# Side-chain replacements in a minibinder against Htaa

The target is an Htaa protein from Actinocorallia, possibly a single domain of it.

Target sequence: MSGNAGGGLVWGLKASFLRYVTSAEGEIKVSDGADIAGSETEFLFPSGDEKGRFTGQVDFDAHGGMLKVTIADPWVEVAEDGKATLSVVNPAKLKTDRSQRITIADLGEIVPQGDGTAQASAALTMHGVWLLGNVYGPGDELDPVTFPWAG

Starting binder, 73 residues: QKLKKKIKKILFKIQKILQIIYIKLERKLQERKERGDNDEEVEIMIMFIKLLFKLFKKIFIRLDEEEEKEEQQ

This is the structural model for those sequences.
Amino acid sequence: MSGNAGGGLVWGLKASFLRYVTSAEGEIKVSDGADIAGSETEFLFPSGDEKGRFTGQVDFDAHGGMLKVTIADPWVEVAEDGKATLSVVNPAKLKTDRSQRITIADLGEIVPQGDGTAQASAALTMHGVWLLGNVYGPGDELDPVTFPWAG
Amino acid sequence: QKLKKKIKKILFKIQKILQIIYIKLERKLQERKERGDNDEEVEIMIMFIKLLFKLFKKIFIRLDEEEEKEEQQ
């Protein structure tokens, strides 16, 4: 089962958001190697070239474009003080400057799972609130993120 | 629970109406900009429709989350 070692970051985002998009008969599109994983409630973002950096894009579109959310190239980063964050490409810059990023979640303790992956809880930042359409609050709980992490 | 599901359906109907209004206003604004016109009133109306849409979306999500909590009890 060596095929999972280069898998990627698996994330369901937030259950109530997915239920809203589904209830609105919205479209969920994956690109750049991203895929719908498991029970179709989680997304796979393939591993990139560096530890903690993932690729892939998921687009949510509902209500004729009035709800548009893009998750692209999520990165897990740990600061010198041990604080972990999740960032993505700033969706306002997707077509012009993919190097501009926003931090969308603060991550809790990165907990090894015993199989080369780790899991961390996730809580929305102010930029994450903006990303999801300003209907949640800062600190709101997101689905946990699971990702390859050798230590 | 049954009542929350009915309210959610009504909220979606309202959001569909707001979407229709939004699309018409955006089209009107774009046509006026192509003619060199500015229409501050249309811009304000678009901003208000977006705000209402956001409010009803937020209410829907809160009801949905409450409904999920009740089902887990």

The site on the target combines a helix bearing Ser16, Arg19, Tyr20, Ser23 and Ala24, a stretch from His63 to Leu67, and a loop from Gly133 to Tyr136. Two binder helices lie against it.

All structures and outcomes here come from computation, and none from experiment. Each variant is made from the incumbent, the best design so far, and compared with it.

## Arginine 32 to lysine

Arg32, on the binder's first helix, has no steady target contact. The calculation is indifferent to this replacement, and the incumbent stays. Lysine likewise makes no lasting contact and keeps the charge, which probably explains the tie.

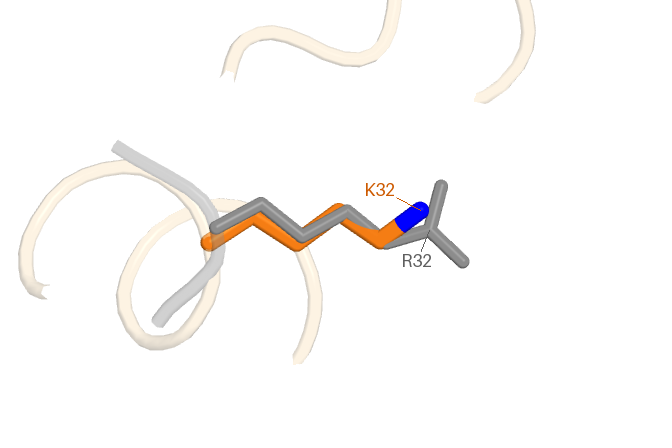
Arginine 32 to lysine, with the old side chain gray and the new orange; target residues, blue elsewhere, are too distant to appear. Throughout, dashed lines are the polar contacts of just the one model drawn; a bond that most other predictions lack is treated as absent in the text.

## Isoleucine 61 to tyrosine

Ile61, on the binder's second helix, rests against the target's Tyr20, Val135 and Tyr136. The variant underperforms in silico and is dropped. Tyrosine reaches Ser16 and keeps Tyr136 but loses the other two, suggesting that its ring fits this hydrophobic patch poorly.

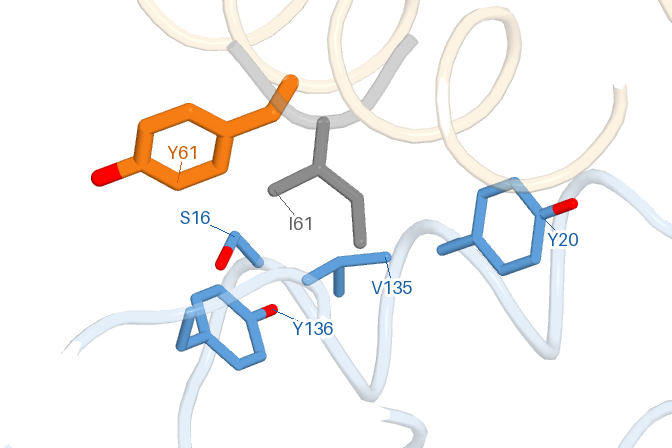
Isoleucine 61 to tyrosine, with target Ser16, Tyr20, Val135 and Tyr136.

## Phenylalanine 12 to histidine, tyrosine 22 to phenylalanine, glutamate 65 to lysine

The binder's Phe12 covers target Ser23, Ala24 and His63, its Tyr22 meets Met66, and its Glu65 hydrogen-bonds to Ser16. This combination is strongly disfavored by the calculation and discarded. No reliable bound structure emerges, so contacts cannot assign blame.

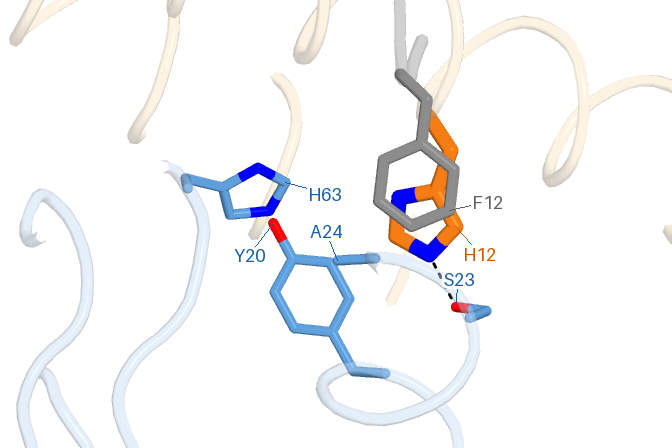
Phenylalanine 12 to histidine, with target Tyr20, Ser23, Ala24 and His63.

## Glutamate 68 to aspartate

The binder's Glu68 lies against target Arg19. Shortening it is computed to be neutral, leaving the incumbent in place. Aspartate forms a salt bridge with Arg19, perhaps adding little because the binder's Asp64 already supplies one.

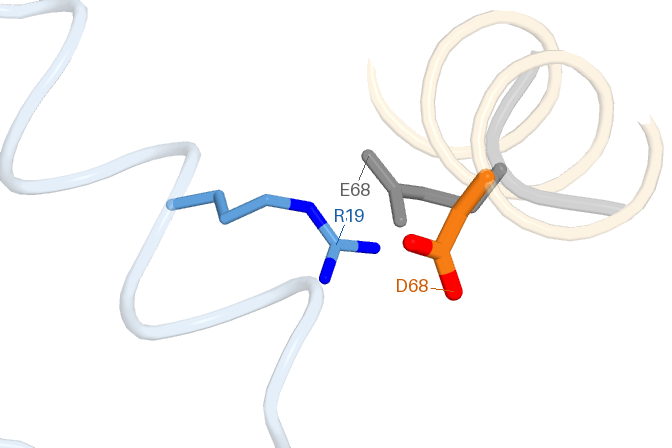
Glutamate 68 to aspartate, beside target Arg19.

## Phenylalanine 12 to tyrosine, phenylalanine 53 to methionine, aspartate 64 to glutamate

In the binder, Phe12 touches target Ser23, Ala24 and His63, Phe53 touches His63 and Met66, and Asp64 pairs with Arg19. The variant is far inferior by the score and is rejected. It cannot be placed confidently on the target, although each replacement looks conservative.

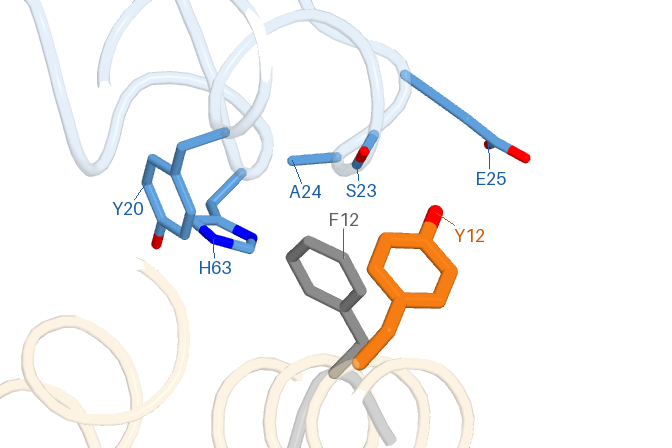
Phenylalanine 12 to tyrosine, with target Tyr20, Ser23, Ala24, Glu25 and His63.

## Phenylalanine 12 to valine, lysine 58 to arginine, glutamate 65 to glutamine

The binder's Phe12 meets target Ser23, Ala24 and His63, its Lys58 meets Val135, and its Glu65 bonds to Ser16. The variant ties in silico and is not adopted. Valine loses His63 and glutamine loses the Ser16 bond, while arginine hydrogen-bonds to the backbone of target Asn134. Gains and losses may cancel.

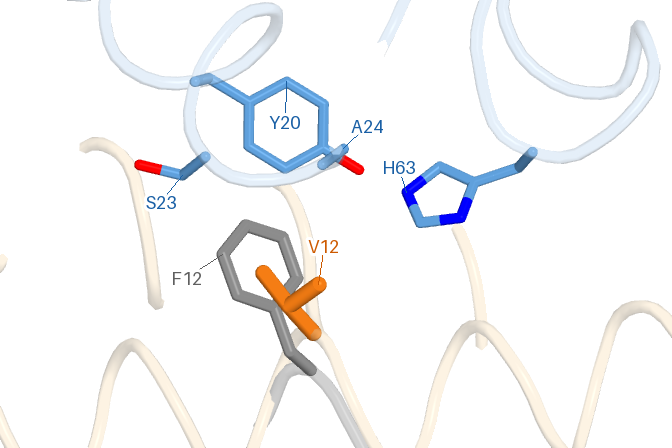
Phenylalanine 12 to valine, with target Tyr20, Ser23, Ala24 and His63.

## Tyrosine 22 to tryptophan, lysine 58 to arginine, aspartate 64 to threonine

These binder residues contact target Met66, Val135 and Arg19, respectively. Replacing them is predicted to weaken binding greatly, so the incumbent stands. Losing the Asp64 salt bridge could contribute, but there is no trustworthy complex to inspect.

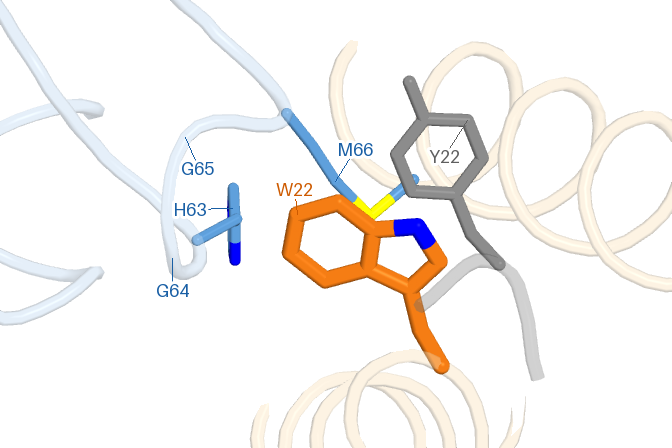
Tyrosine 22 to tryptophan, with target His63, Gly64, Gly65 and Met66.

## Glutamine 15 to methionine

Gln15, on the binder's first helix, hydrogen-bonds to target Tyr20. Methionine is favored by the calculation, and this variant becomes the incumbent. Met15 gives up the bond and leans on target His63. A flexible nonpolar chain probably suits these aromatic surroundings because it costs less to remove from water than an amide.

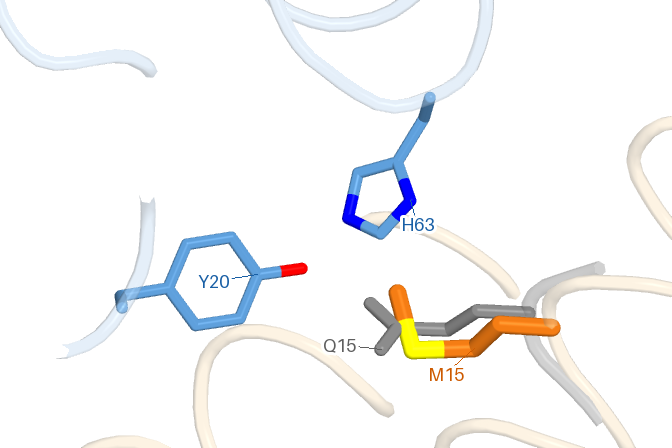
Glutamine 15 to methionine, with target Tyr20 and His63.

## Phenylalanine 60 to glutamine, aspartate 64 to glycine, glutamate 65 to histidine

The binder's Phe60 now covers target Tyr20 and Ser23, while its Asp64 and Glu65 engage Arg19 and Ser16. The set is computed to be highly unfavorable and is abandoned. Its placement is uncertain. Removing an aromatic ring and two acids, and putting glycine in a helix, could each do harm.

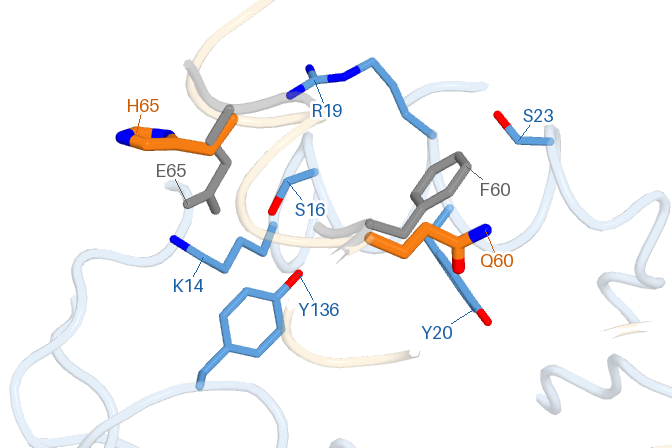
Glutamate 65 to histidine and phenylalanine 60 to glutamine, overlaid on the incumbent's pose, with target Lys14, Ser16, Arg19, Tyr20, Ser23 and Tyr136.

## Phenylalanine 53 to tyrosine

Phe53, on the binder's second helix, sits against target His63 and Met66. Tyrosine underperforms badly in silico and is not kept. No dependable complex results. One possibility is that the added hydroxyl finds no satisfactory partner in this sequence.

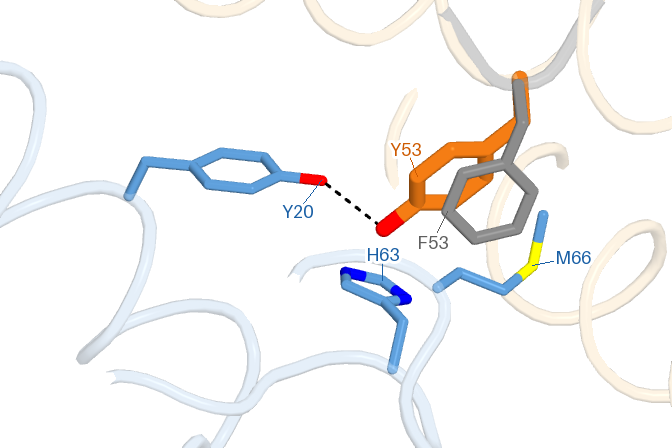
Phenylalanine 53 to tyrosine, with target Tyr20, His63 and Met66.

## Phenylalanine 12 to histidine

The incumbent's Phe12 spans target Tyr20, Ser23, Ala24 and His63. By the score, histidine is far inferior, so phenylalanine stays. His12 only grazes Ser23 and Ala24, and the binder's Met15 loses His63. This patch appears to prefer a nonpolar partner.

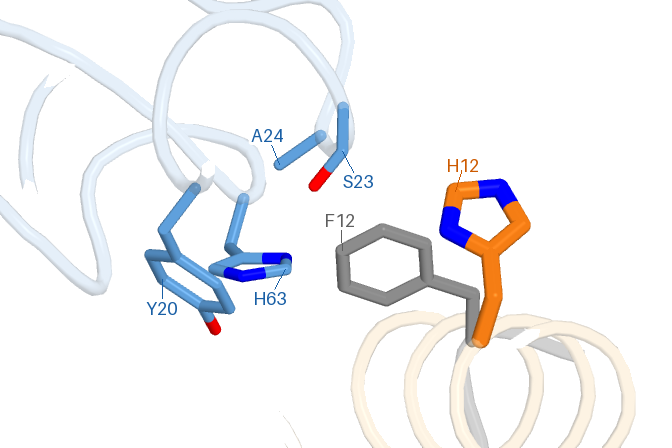
Phenylalanine 12 to histidine, beside target Tyr20, Ser23, Ala24 and His63.

## Lysine 57 to leucine

Lys57, on the binder's second helix, lies against target Tyr20 and Val135. Leucine is predicted to strengthen binding greatly and joins Met15 in the new incumbent. It keeps both contacts and adds target Leu67, which the binder's Phe53 now also reaches. The likely gain comes from filling a hydrophobic hollow without bringing a charge into it.

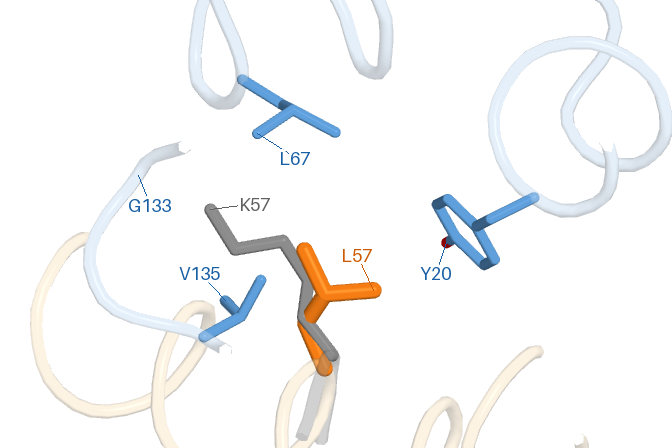
Lysine 57 to leucine, with target Tyr20, Leu67, Gly133 and Val135.

## Phenylalanine 12 to leucine, isoleucine 49 to asparagine, lysine 54 to leucine

The binder's Phe12 touches target Tyr20, Ala24 and His63, its Ile49 brushes Met66, and its Lys54 hydrogen-bonds to the Gly133 backbone. The calculation disfavors the variant, which is set aside. Leu12 contacts only Ser23 and Ala24, Asn49 remains marginal, and Leu54 trades the bond for packing against target Asn134 and Val135. No single cause is isolated.

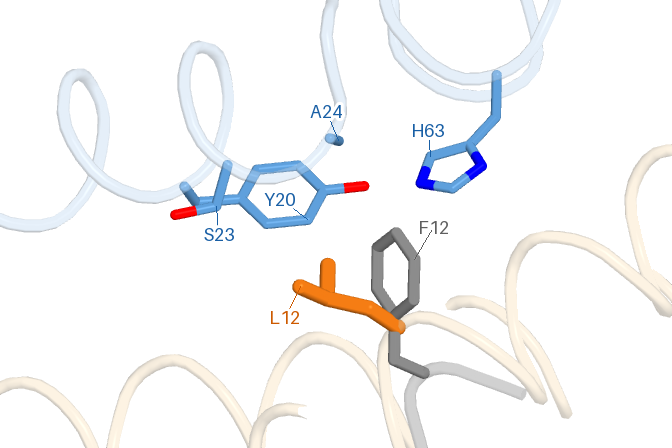
Phenylalanine 12 to leucine, with target Tyr20, Ser23, Ala24 and His63.

## Isoleucine 61 to leucine

The incumbent's Ile61 contacts target Val135 and Tyr136. Predicted binding is about the same with leucine, so isoleucine remains. Leucine additionally reaches target Ser16 and Tyr20, showing that more contacts need not mean a better design.

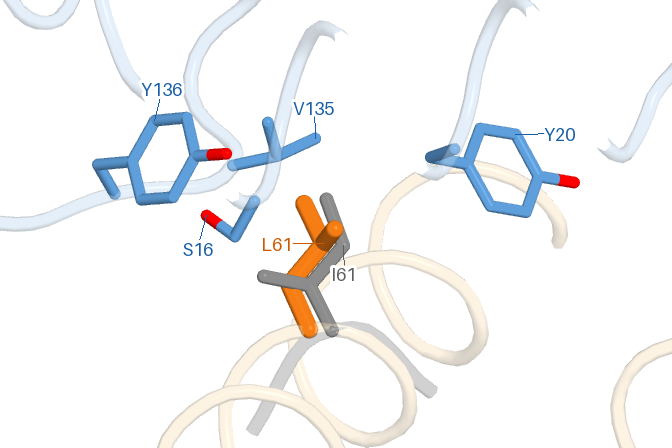
Isoleucine 61 to leucine, with target Ser16, Tyr20, Val135 and Tyr136.

## Tyrosine 22 to lysine, phenylalanine 53 to tryptophan, lysine 54 to aspartate

The binder's Tyr22 meets target Met66, its Phe53 meets His63, Met66 and Leu67, and its Lys54 bonds to Gly133. Computed to be very unfavorable, this variant is discarded. Lys22 and Trp53 keep the same partners, while Asp54 loses steady contact. That loss alone does not clearly explain so large a decline.

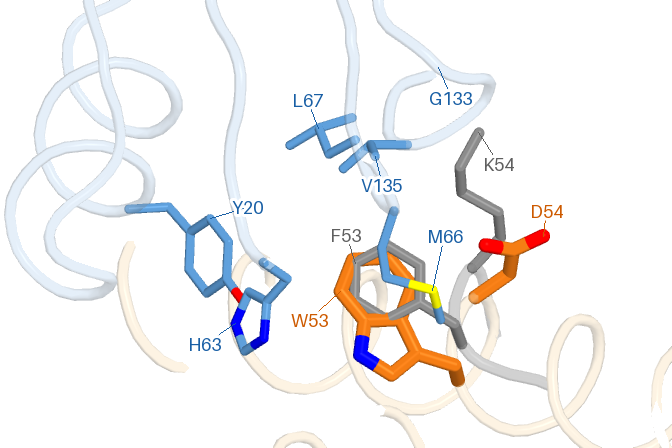
Phenylalanine 53 to tryptophan and lysine 54 to aspartate, with target Tyr20, His63, Met66, Leu67, Gly133 and Val135.

## Phenylalanine 12 to methionine, lysine 16 to aspartate, phenylalanine 53 to tyrosine

The binder's Phe12 rests on target Tyr20, Ala24 and His63, its Lys16 skims His63, and its Phe53 contacts His63, Met66 and Leu67. The variant outperforms the incumbent in silico, and all three replacements are carried forward.

Met12 covers target Tyr20, Ser23 and Ala24, and Asp16 hydrogen-bonds to His63. Tyr53 retains the ring's contacts and adds both packing and a hydrogen bond to target Tyr20. Since Tyr53 alone is strongly disfavored in an earlier sequence, its effect seems to depend on its neighbors. Leu57, Met12 or Asp16 may help accommodate the hydroxyl, but their contributions are not separated.

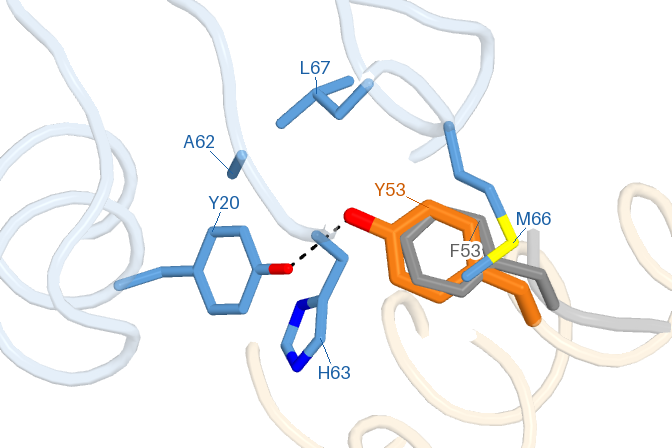
Phenylalanine 53 to tyrosine, with target Tyr20, Ala62, His63, Met66 and Leu67.

## Tyrosine 22 to phenylalanine

The binder's Tyr22 leans on target Met66. The variant is equivalent by the score, and tyrosine stays. Phenylalanine preserves the contact, suggesting that the hydroxyl contributes little.

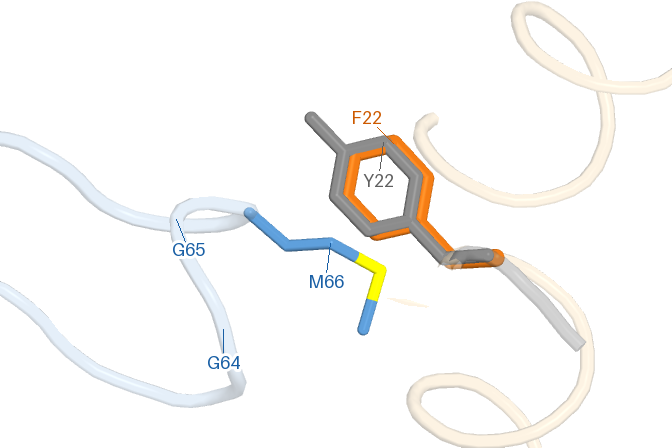
Tyrosine 22 to phenylalanine, with target Gly64, Gly65 and Met66.

## Isoleucine 23 to leucine

Ile23, on the binder's first helix, has no persistent target partner. The calculation finds little difference, and the incumbent is retained. Leucine just brushes target Gly64, probably too lightly to matter.

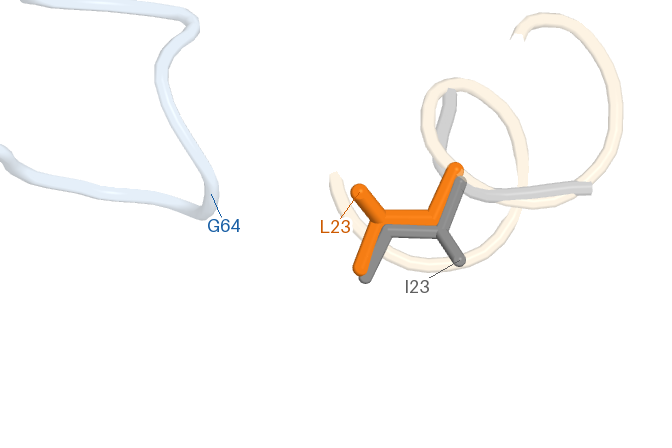
Isoleucine 23 to leucine, near target Gly64.

## What this target wants from a binder

The best design, far superior to the start by the score, carries Met12, Met15, Asp16, Tyr53 and Leu57, and its interface is modelled with confidence.

Final sequence: QKLKKKIKKILMKIMDILQIIYIKLERKLQERKERGDNDEEVEIMIMFIKLLYKLFLKIFIRLDEEEEKEEQQ

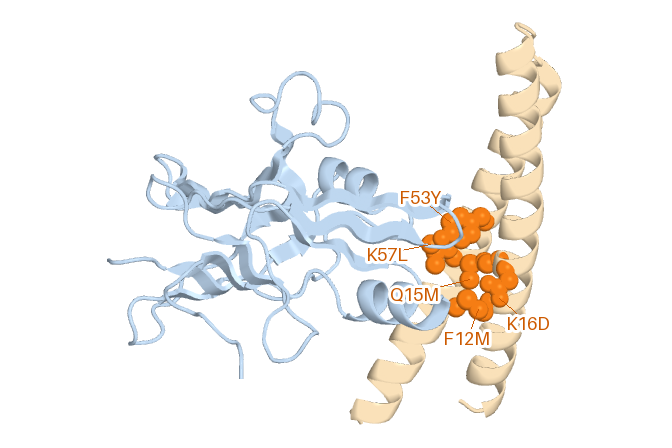
The final complex, with the target pale blue, the binder pale orange and the replaced side chains as orange spheres.

The predictions favor a nonpolar center facing the target's Tyr20, His63, Met66, Leu67 and Val135. Leucine at binder position 57 and methionine at 15 have the clearest support, since each is tested alone. Around them, the favored binders keep a nonpolar residue at 12, phenylalanine or tyrosine at 22, phenylalanine at 60, and isoleucine or leucine at 61. Position 53 takes phenylalanine, or tyrosine with suitable neighbors.

The modelled rim is polar. Binder Asp16, Lys54 and Asp64 engage target His63, Gly133 and Arg19, respectively, and binder Glu65 engages Lys14 and Ser16, though none is tested alone.

The predictions argue against histidine at binder position 12, lysine at 57 and tyrosine at 61. They also suggest caution at Asp64, since every combination that replaces it is strongly disfavored.